# Designing a minibinder for acyl carrier protein

The target is acyl carrier protein from Azorhizobium caulinodans.

Target sequence: MSDIAERVKKIVAEHLGVEPEKVTENASFIDDLGADSLDTVELVMAFEEAFNTEIPDDAAETILTVGDAIKFLEKNAG

Starting binder: PFPAAAAGRSPAQEREFQRMIRKAMELLAPRGLRPSRQEVIDELERLAEDPRLSPFQIVLGAIRFFLRAAQ

Modelled complex:
């Protein structure tokens, strides 16, 4: 598991208040992890800060699962 | 799509709008930005005039508006 993947999963578990074992790459924030659509705004902002990057609105809409976030951040974060 | 107030909102949609205000203010505060509740409402309503925008897009857009204005 990449360092980015581990950091993303930690952020998700902390912000959504879910058990770390539930935070799998296939897990949907809304369908599987109990987030509402507004919780995902918070997650996007947390990812931007943790990885010192900006997530454009278009890309933020495509980040629906933990894996989506990992893929975006591996591609775009330094 | 999320309707502007002028377009008419159901009670459920009005409750969602109140959550959108709270979420925007909650996320701006740790970043040192404390616009008034009315300023947040005004920007959310401006964004809601575009019928294609979801609550997610409206809230994120409003937050980014205030962040950019402070730079």
């Amino acid at each position: 598991m990449s360092d980015i993947a581990e950091r993303v999963k930690k952020i998700v578990a902390e912000h959504l208040g879910v058990e770390p074992e539930k935070v799998t790459e296939n897990a949907s924030f809304i369908d599987d992890l109990g987030a509402d659509s507004l919780d995902t705004v918070e997650l996007v902002m947390a990812f931007e800060e943790a990885f010192n990057t900006e997530i454009p609105d278009d890309a933020a809409e495509t980040i629906l699962t933990v894996g989506d976030a990992i893929k975006f951040l591996e591609k775009n974060a330094g | 799509p999320f309707p502007a107030a002028a377009a008419g909102r159901s009670p459920a949609q009005e409750r969602e709008f109140q959550r959108m205000i709270r979420k925007a203010m909650e996320l701006l505060a740790p970043r040192g930005l404390r616009p008034s509740r009315q300023e947040v409402i005004d920007e959310l309503e401006r964004l809601a005039e575009d019928p294609r925008l979801s609550p997610f897009q409206i809230v994120l857009g409003a937050i980014r508006f205030f962040l950019r204005a402070a730079q």

All structures and binding outcomes here are predictions from modeled interfaces, not measurements.

## Around target Met45 and Glu48

Compared with the template (the best design so far, initially the starting binder), does the L27R, Q57K, I63M version improve predicted binding?

No, predicted binding declines sharply. In the template, the binder's Leu27 rests against target Val41, Glu42 and Met45, Gln57 hydrogen-bonds to target Glu61, and Ile63 touches target Met45. The variant cannot be placed reliably, so its contacts are unknown. A charge at position 27 may suit the greasy patch poorly, but this trial isolates no swap.

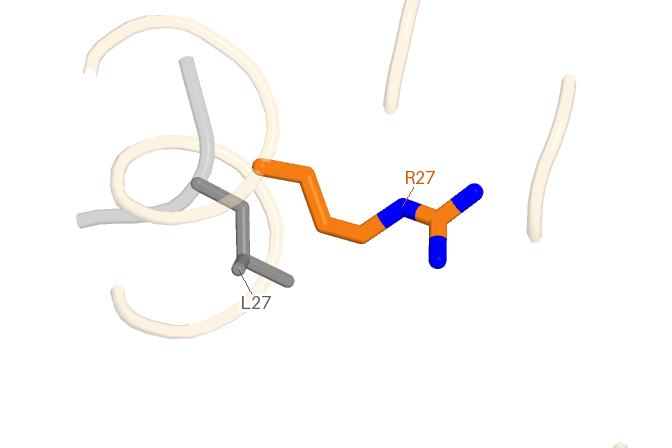
L27R, with the old binder overlaid on the new pose, the old side chain gray and the new orange; target residues, otherwise blue, are too distant to draw. Only one of the repeated predictions is pictured each time, with dashes for its possible hydrogen bonds; the text follows the consensus of the predictions, so the two can differ.

Do A7G, G61R and R64H make this a better or a worse binder in the model?

A better binder, as modeled, and it becomes the template. Arg61 adds a salt bridge to target Asp57 where glycine offers no side chain. Arg64's salt bridges to target Glu48 and Asp57 and its hydrogen bond to the target Ile55 backbone give way to His64, which hydrogen-bonds to target Glu48 and lies against target Glu54. Position 7, in a loop, makes no lasting contact either way. Positions 61 and 64 plausibly divide this acidic surface between them.

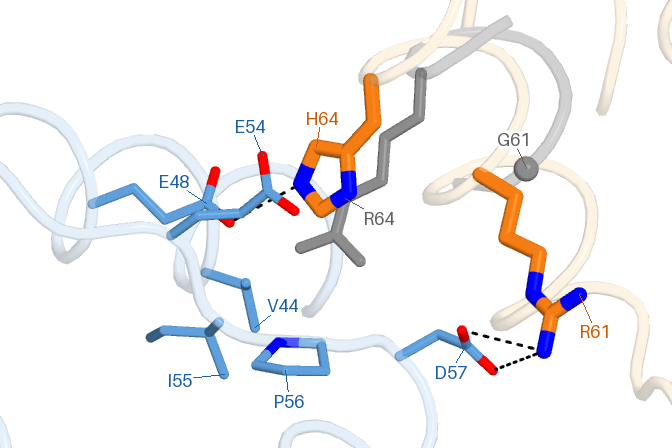
R64H and G61R near target Val44, Glu48, Glu54 and Asp57.

Does predicted binding get worse or better with I63M?

Better, most likely, and the swap is kept. Both side chains touch target Met45, while the binder's Leu60 regains contact with target Val41. Flexible, unbranched methionine may let helix 3 settle more comfortably.

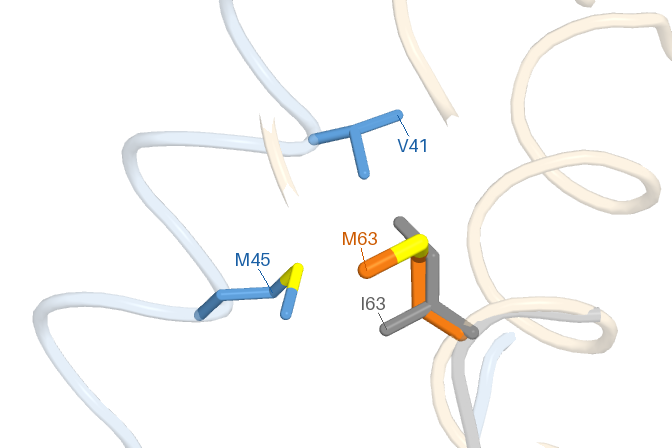
I63M beside target Val41 and Met45.

With L27H, R61K and H64K, is the binder expected to hold the target any differently?

Yes, it is expected to lose much of its hold. His27 hydrogen-bonds to target Glu42 but gives up leucine's contact with target Val41. Lys61 keeps the bridge to target Asp57, and Lys64 trades histidine's contacts for those of the original arginine. The added polar bonds apparently fail to repay the lost packing.

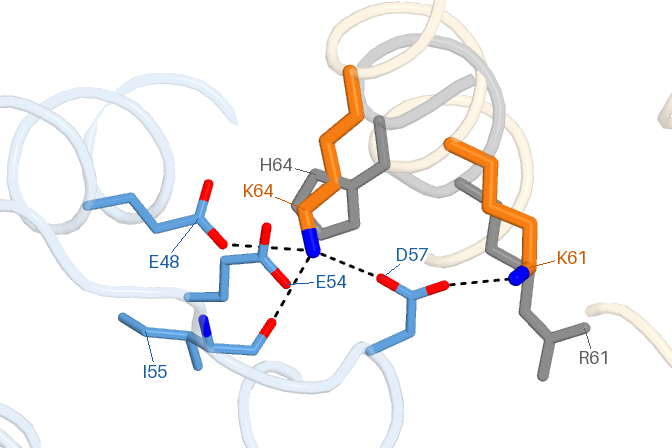
H64K and R61K with target Glu48, Glu54, Ile55 and Asp57.

## Helix 1, the periphery and position 64

Can the E16W, R19L, H64N variant out-bind the template in the prediction?

No, it is predicted to fall far short. No dependable complex emerges. The swaps remove Glu16, which only grazes target Leu38; Arg19, which pairs with target Asp36; and His64, the partner of target Glu48. Losing either of the last two could matter.

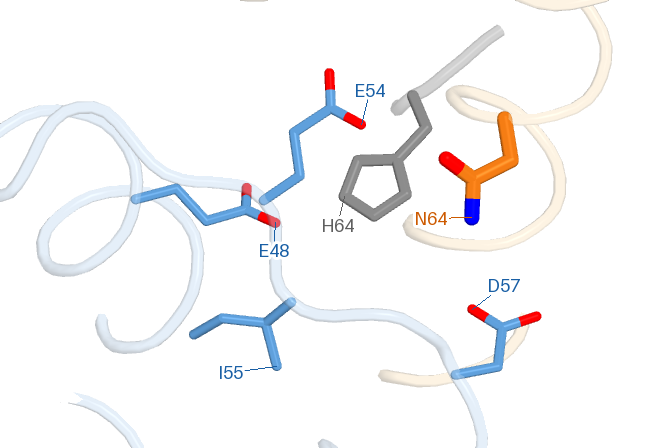
H64N with target Glu48, Glu54, Ile55 and Asp57.

Would trading the template for the G8E, L28A, Q38R variant improve predicted binding?

Yes, a slight predicted improvement, and all three swaps carry forward. None of these binder positions steadily touches the target before or after, so the contacts do not explain the gain.

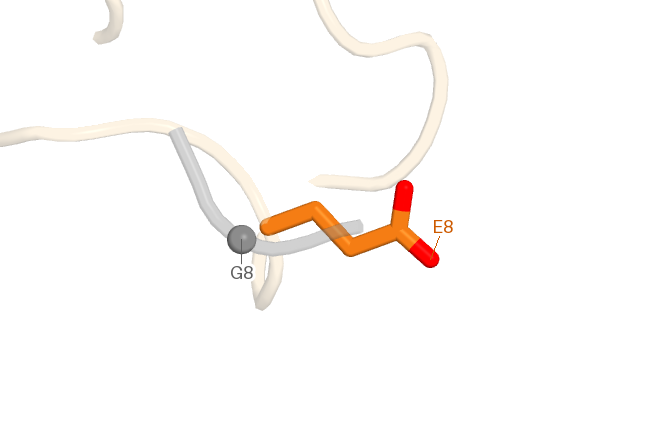
G8E, with no target residue near enough to draw.

Against this template, does the E8R, R31Y, H64R version improve predicted binding?

No, predicted binding drops steeply. Tyr31 keeps Arg31's contact with target Met45 but, being neutral, loses the salt bridge to target Glu49. Arg64 bridges to target Glu48 without histidine's packing, and position 8 still makes no steady contact. The lost charge pair at the end of the site is a plausible contributor.

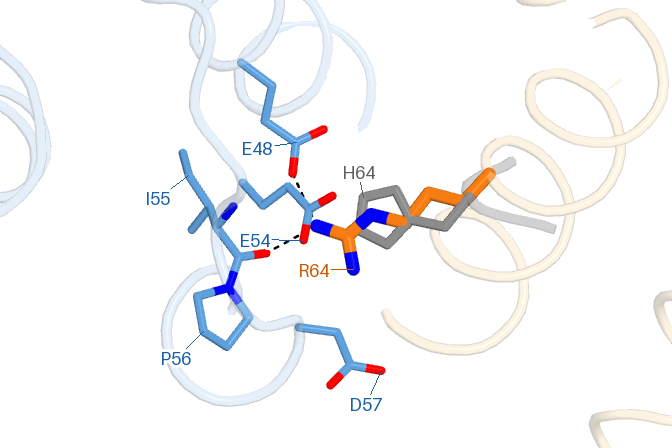
H64R with target Glu48, Glu54, Ile55, Pro56 and Asp57.

Does L27N make a better or a worse binder in the model?

A worse binder, as modeled. Asn27 still meets target Glu42 and Met45, but both it and the binder's Leu60 lose target Val41. Asparagine is close to leucine in size, so this lone swap suggests that hydrophobic character matters here.

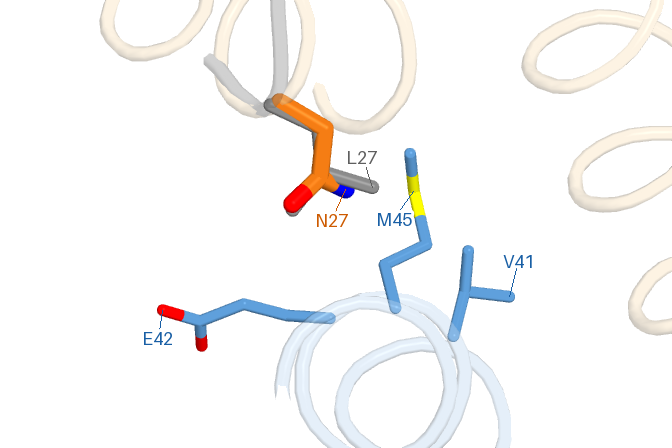
L27N beside target Val41, Glu42 and Met45.

## Along helix 3

Does predicted binding get worse or better with P55W, F56L and Q57K?

Worse, most likely. Phe56 nestles among target Thr40, Val41, Val44, Ala60 and Glu61, a surface the smaller Leu56 only skims. Trp55 reaches target Ser37 and Leu38, where proline makes little contact, and Lys57 exchanges a hydrogen bond to target Asp57 for a salt bridge to target Glu61. These gains seem too small to replace the phenyl ring.

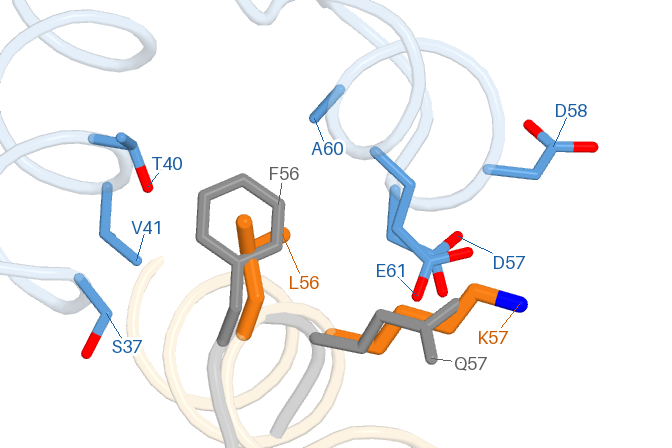
F56L and Q57K near target Thr40, Val41, Asp57, Ala60 and Glu61.

With H64R alone, is the binder expected to hold on any differently?

Yes, its predicted hold weakens. Arg64 bridges to target Glu48 and bonds to the target Ile55 backbone, but lacks histidine's packing against target Glu48 and Glu54. Elsewhere, the binder's Leu27 loses target Val41 and its Phe56 loses target Val44. This trial isolates position 64 and suggests that the compact ring seats the whole binder better than a long, charged side chain.

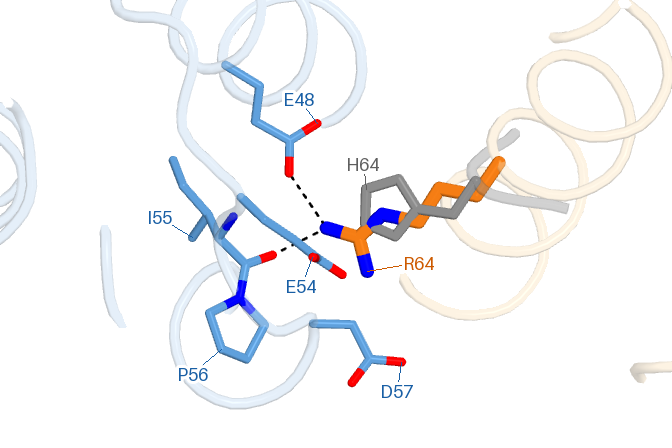
H64R among target Glu48, Glu54, Ile55, Pro56 and Asp57.

Can the V59Y, M63Y, H64K variant out-bind the template in the prediction?

No, it is predicted to fall well short. In the template, Val59 touches target Val41 and Met63 touches target Met45. Tyrosines may crowd these spots, and His64 is gone too, but without a trustworthy pose the cause stays open.

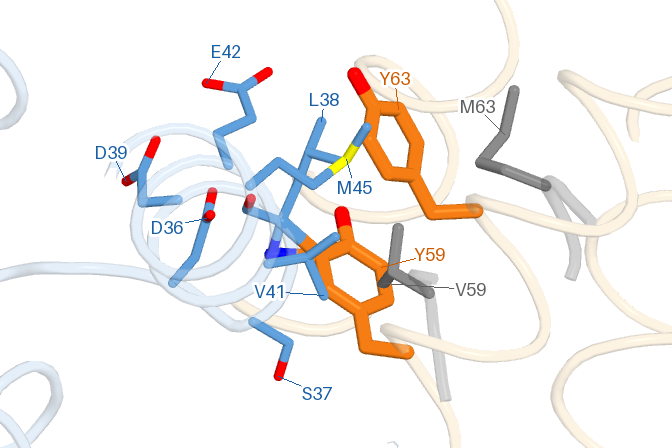
V59Y and M63Y, with the old binder overlaid on the new pose, near target Leu38, Val41, Glu42 and Met45.

Would trading the template for the M63I variant improve predicted binding?

No, it is a predicted setback. Ile63 still touches target Met45, but neighboring His64 no longer packs against target Glu48. The reversal agrees with the earlier gain from I63M alone: a side chain branched near the backbone seems to fit less well.

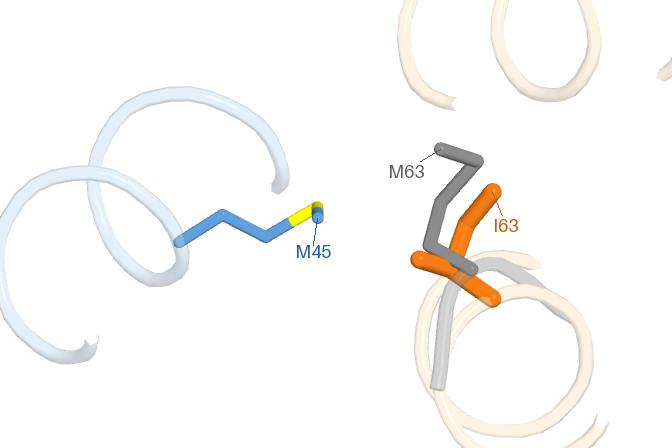
M63I beside target Met45.

## Across helices 1 and 3

Compared with the template, does the K23R, F56I, Q57Y version improve predicted binding?

No, predicted binding declines greatly. Arg23 keeps lysine's bridge to target Asp39 and adds one to target Glu42, while Tyr57 hydrogen-bonds to the target Glu61 backbone instead of target Asp57. Ile56, however, reaches only target Ser37 and Val41. Again, new polar bonds appear unable to offset the loss of Phe56's broad packing.

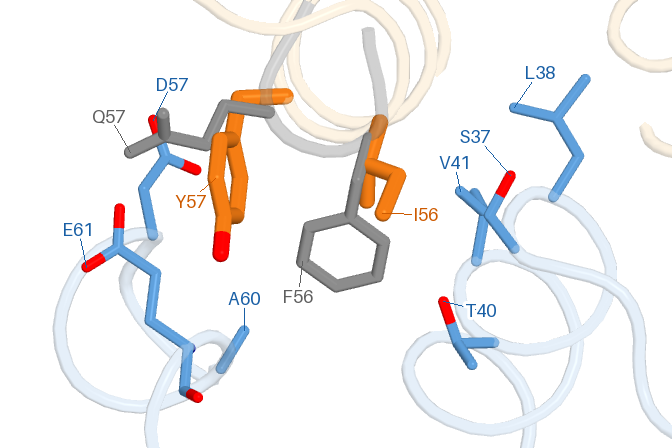
F56I and Q57Y near target Ser37, Thr40, Val41, Asp57, Ala60 and Glu61.

Does M63W make a better or a worse binder in the model?

A far worse binder, as modeled. Met63 lies against target Met45, whereas the tryptophan variant finds no reliable placement. The large, rigid ring probably does not fit, so being hydrophobic seems insufficient here.

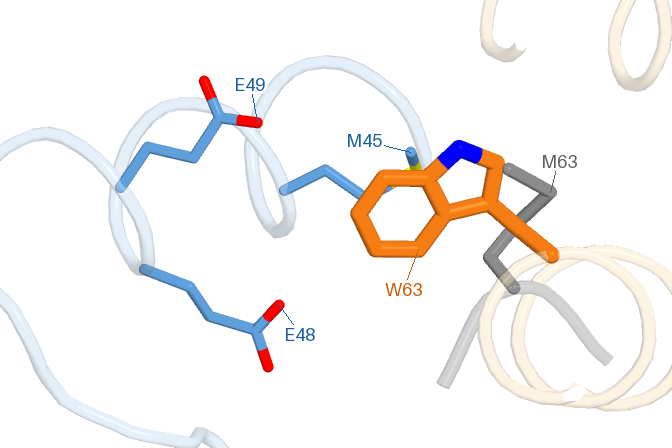
M63W with target Met45, Glu48 and Glu49.

Does predicted binding get worse or better with L27F, P55R and H64N?

Much worse, most likely. The complex is too uncertain to show new contacts. Phe27 may be too bulky for leucine's place by target Val41 and Met45, Arg55 puts a charge where proline brushes target Leu38, and Asn64 removes the ring beside target Glu48. Any of these could contribute.

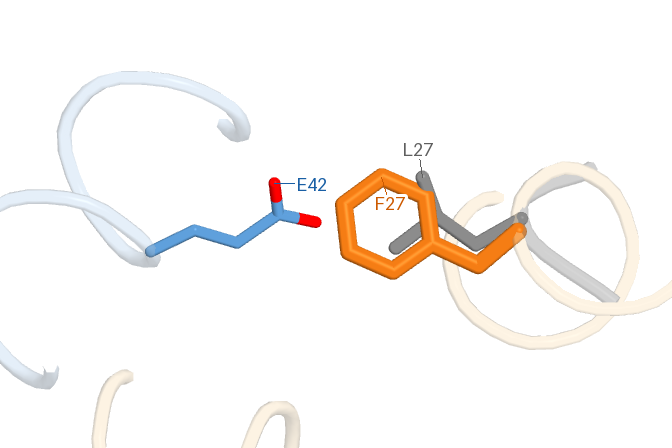
L27F near target Glu42, with the old binder overlaid on the new pose.

With R31K, R61K and H64K, is the binder expected to hold on any differently?

Yes, its predicted hold is far weaker. Lys31 and Lys61 keep the bridges to target Glu49 and Asp57, and Lys64 bridges to target Glu48 and Asp57. Yet histidine's packing disappears, binder positions 27 and 31 both lose target Met45, and Phe56 loses target Val44. Matching charges apparently cannot substitute for matching shape.

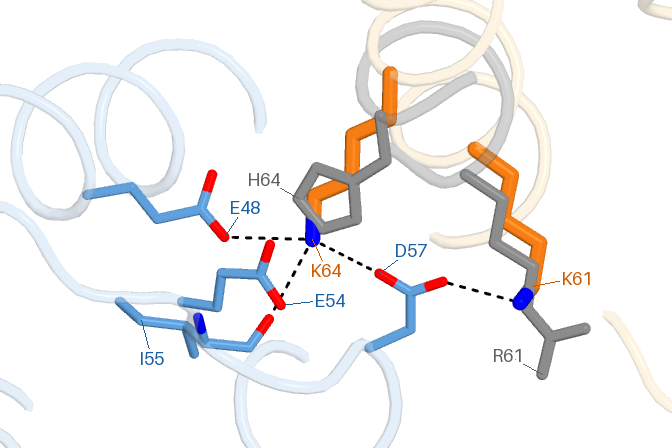
H64K and R61K beside target Glu48, Glu54, Ile55 and Asp57.

## The whole interface

The best design carries A7G, G8E, L28A, Q38R, G61R, I63M and R64H. Its interface is confidently modeled, and it is predicted to bind far better than the start.

Final binder: PFPAAAGERSPAQEREFQRMIRKAMELAAPRGLRPSRREVIDELERLAEDPRLSPFQIVLRAMHFFLRAAQ

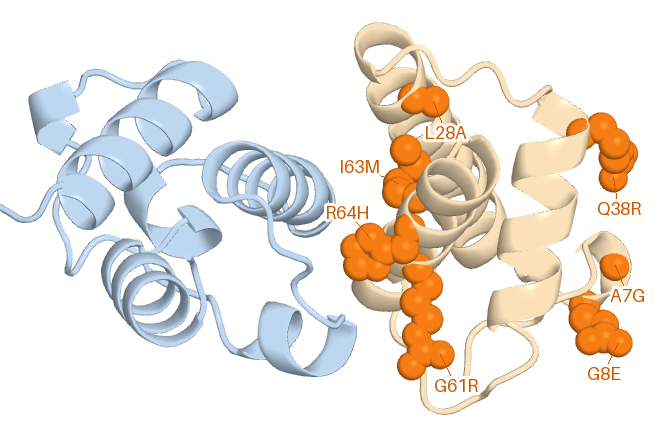
The final complex, with the target pale blue, the binder pale orange and side chains that differ from the start as orange spheres.

The predictions favor a closely fitted hydrophobic center over target Val41, Val44 and Met45. On the binder, single swaps support leucine at 27 and flexible methionine at 63. Combined swaps point to phenylalanine at 56, while the contacts alone support aliphatic Val59 and Leu60.

Around that center, the favored design meets the target's acids with basic and polar side chains. The binder's Lys23, Arg31, Arg61 and Arg68 pair with target Asp39, Glu49, Asp57 and Glu54, respectively, and its Ser54 and Gln57 hydrogen-bond to target Glu61 and Asp57. At binder position 64, facing target Glu48, histidine is favored over arginine.

The predictions disfavor a polar residue at binder position 27, a branched or bulky one at 63 and, less certainly, a smaller one at 56. They also argue against gaining a salt bridge at the cost of close packing.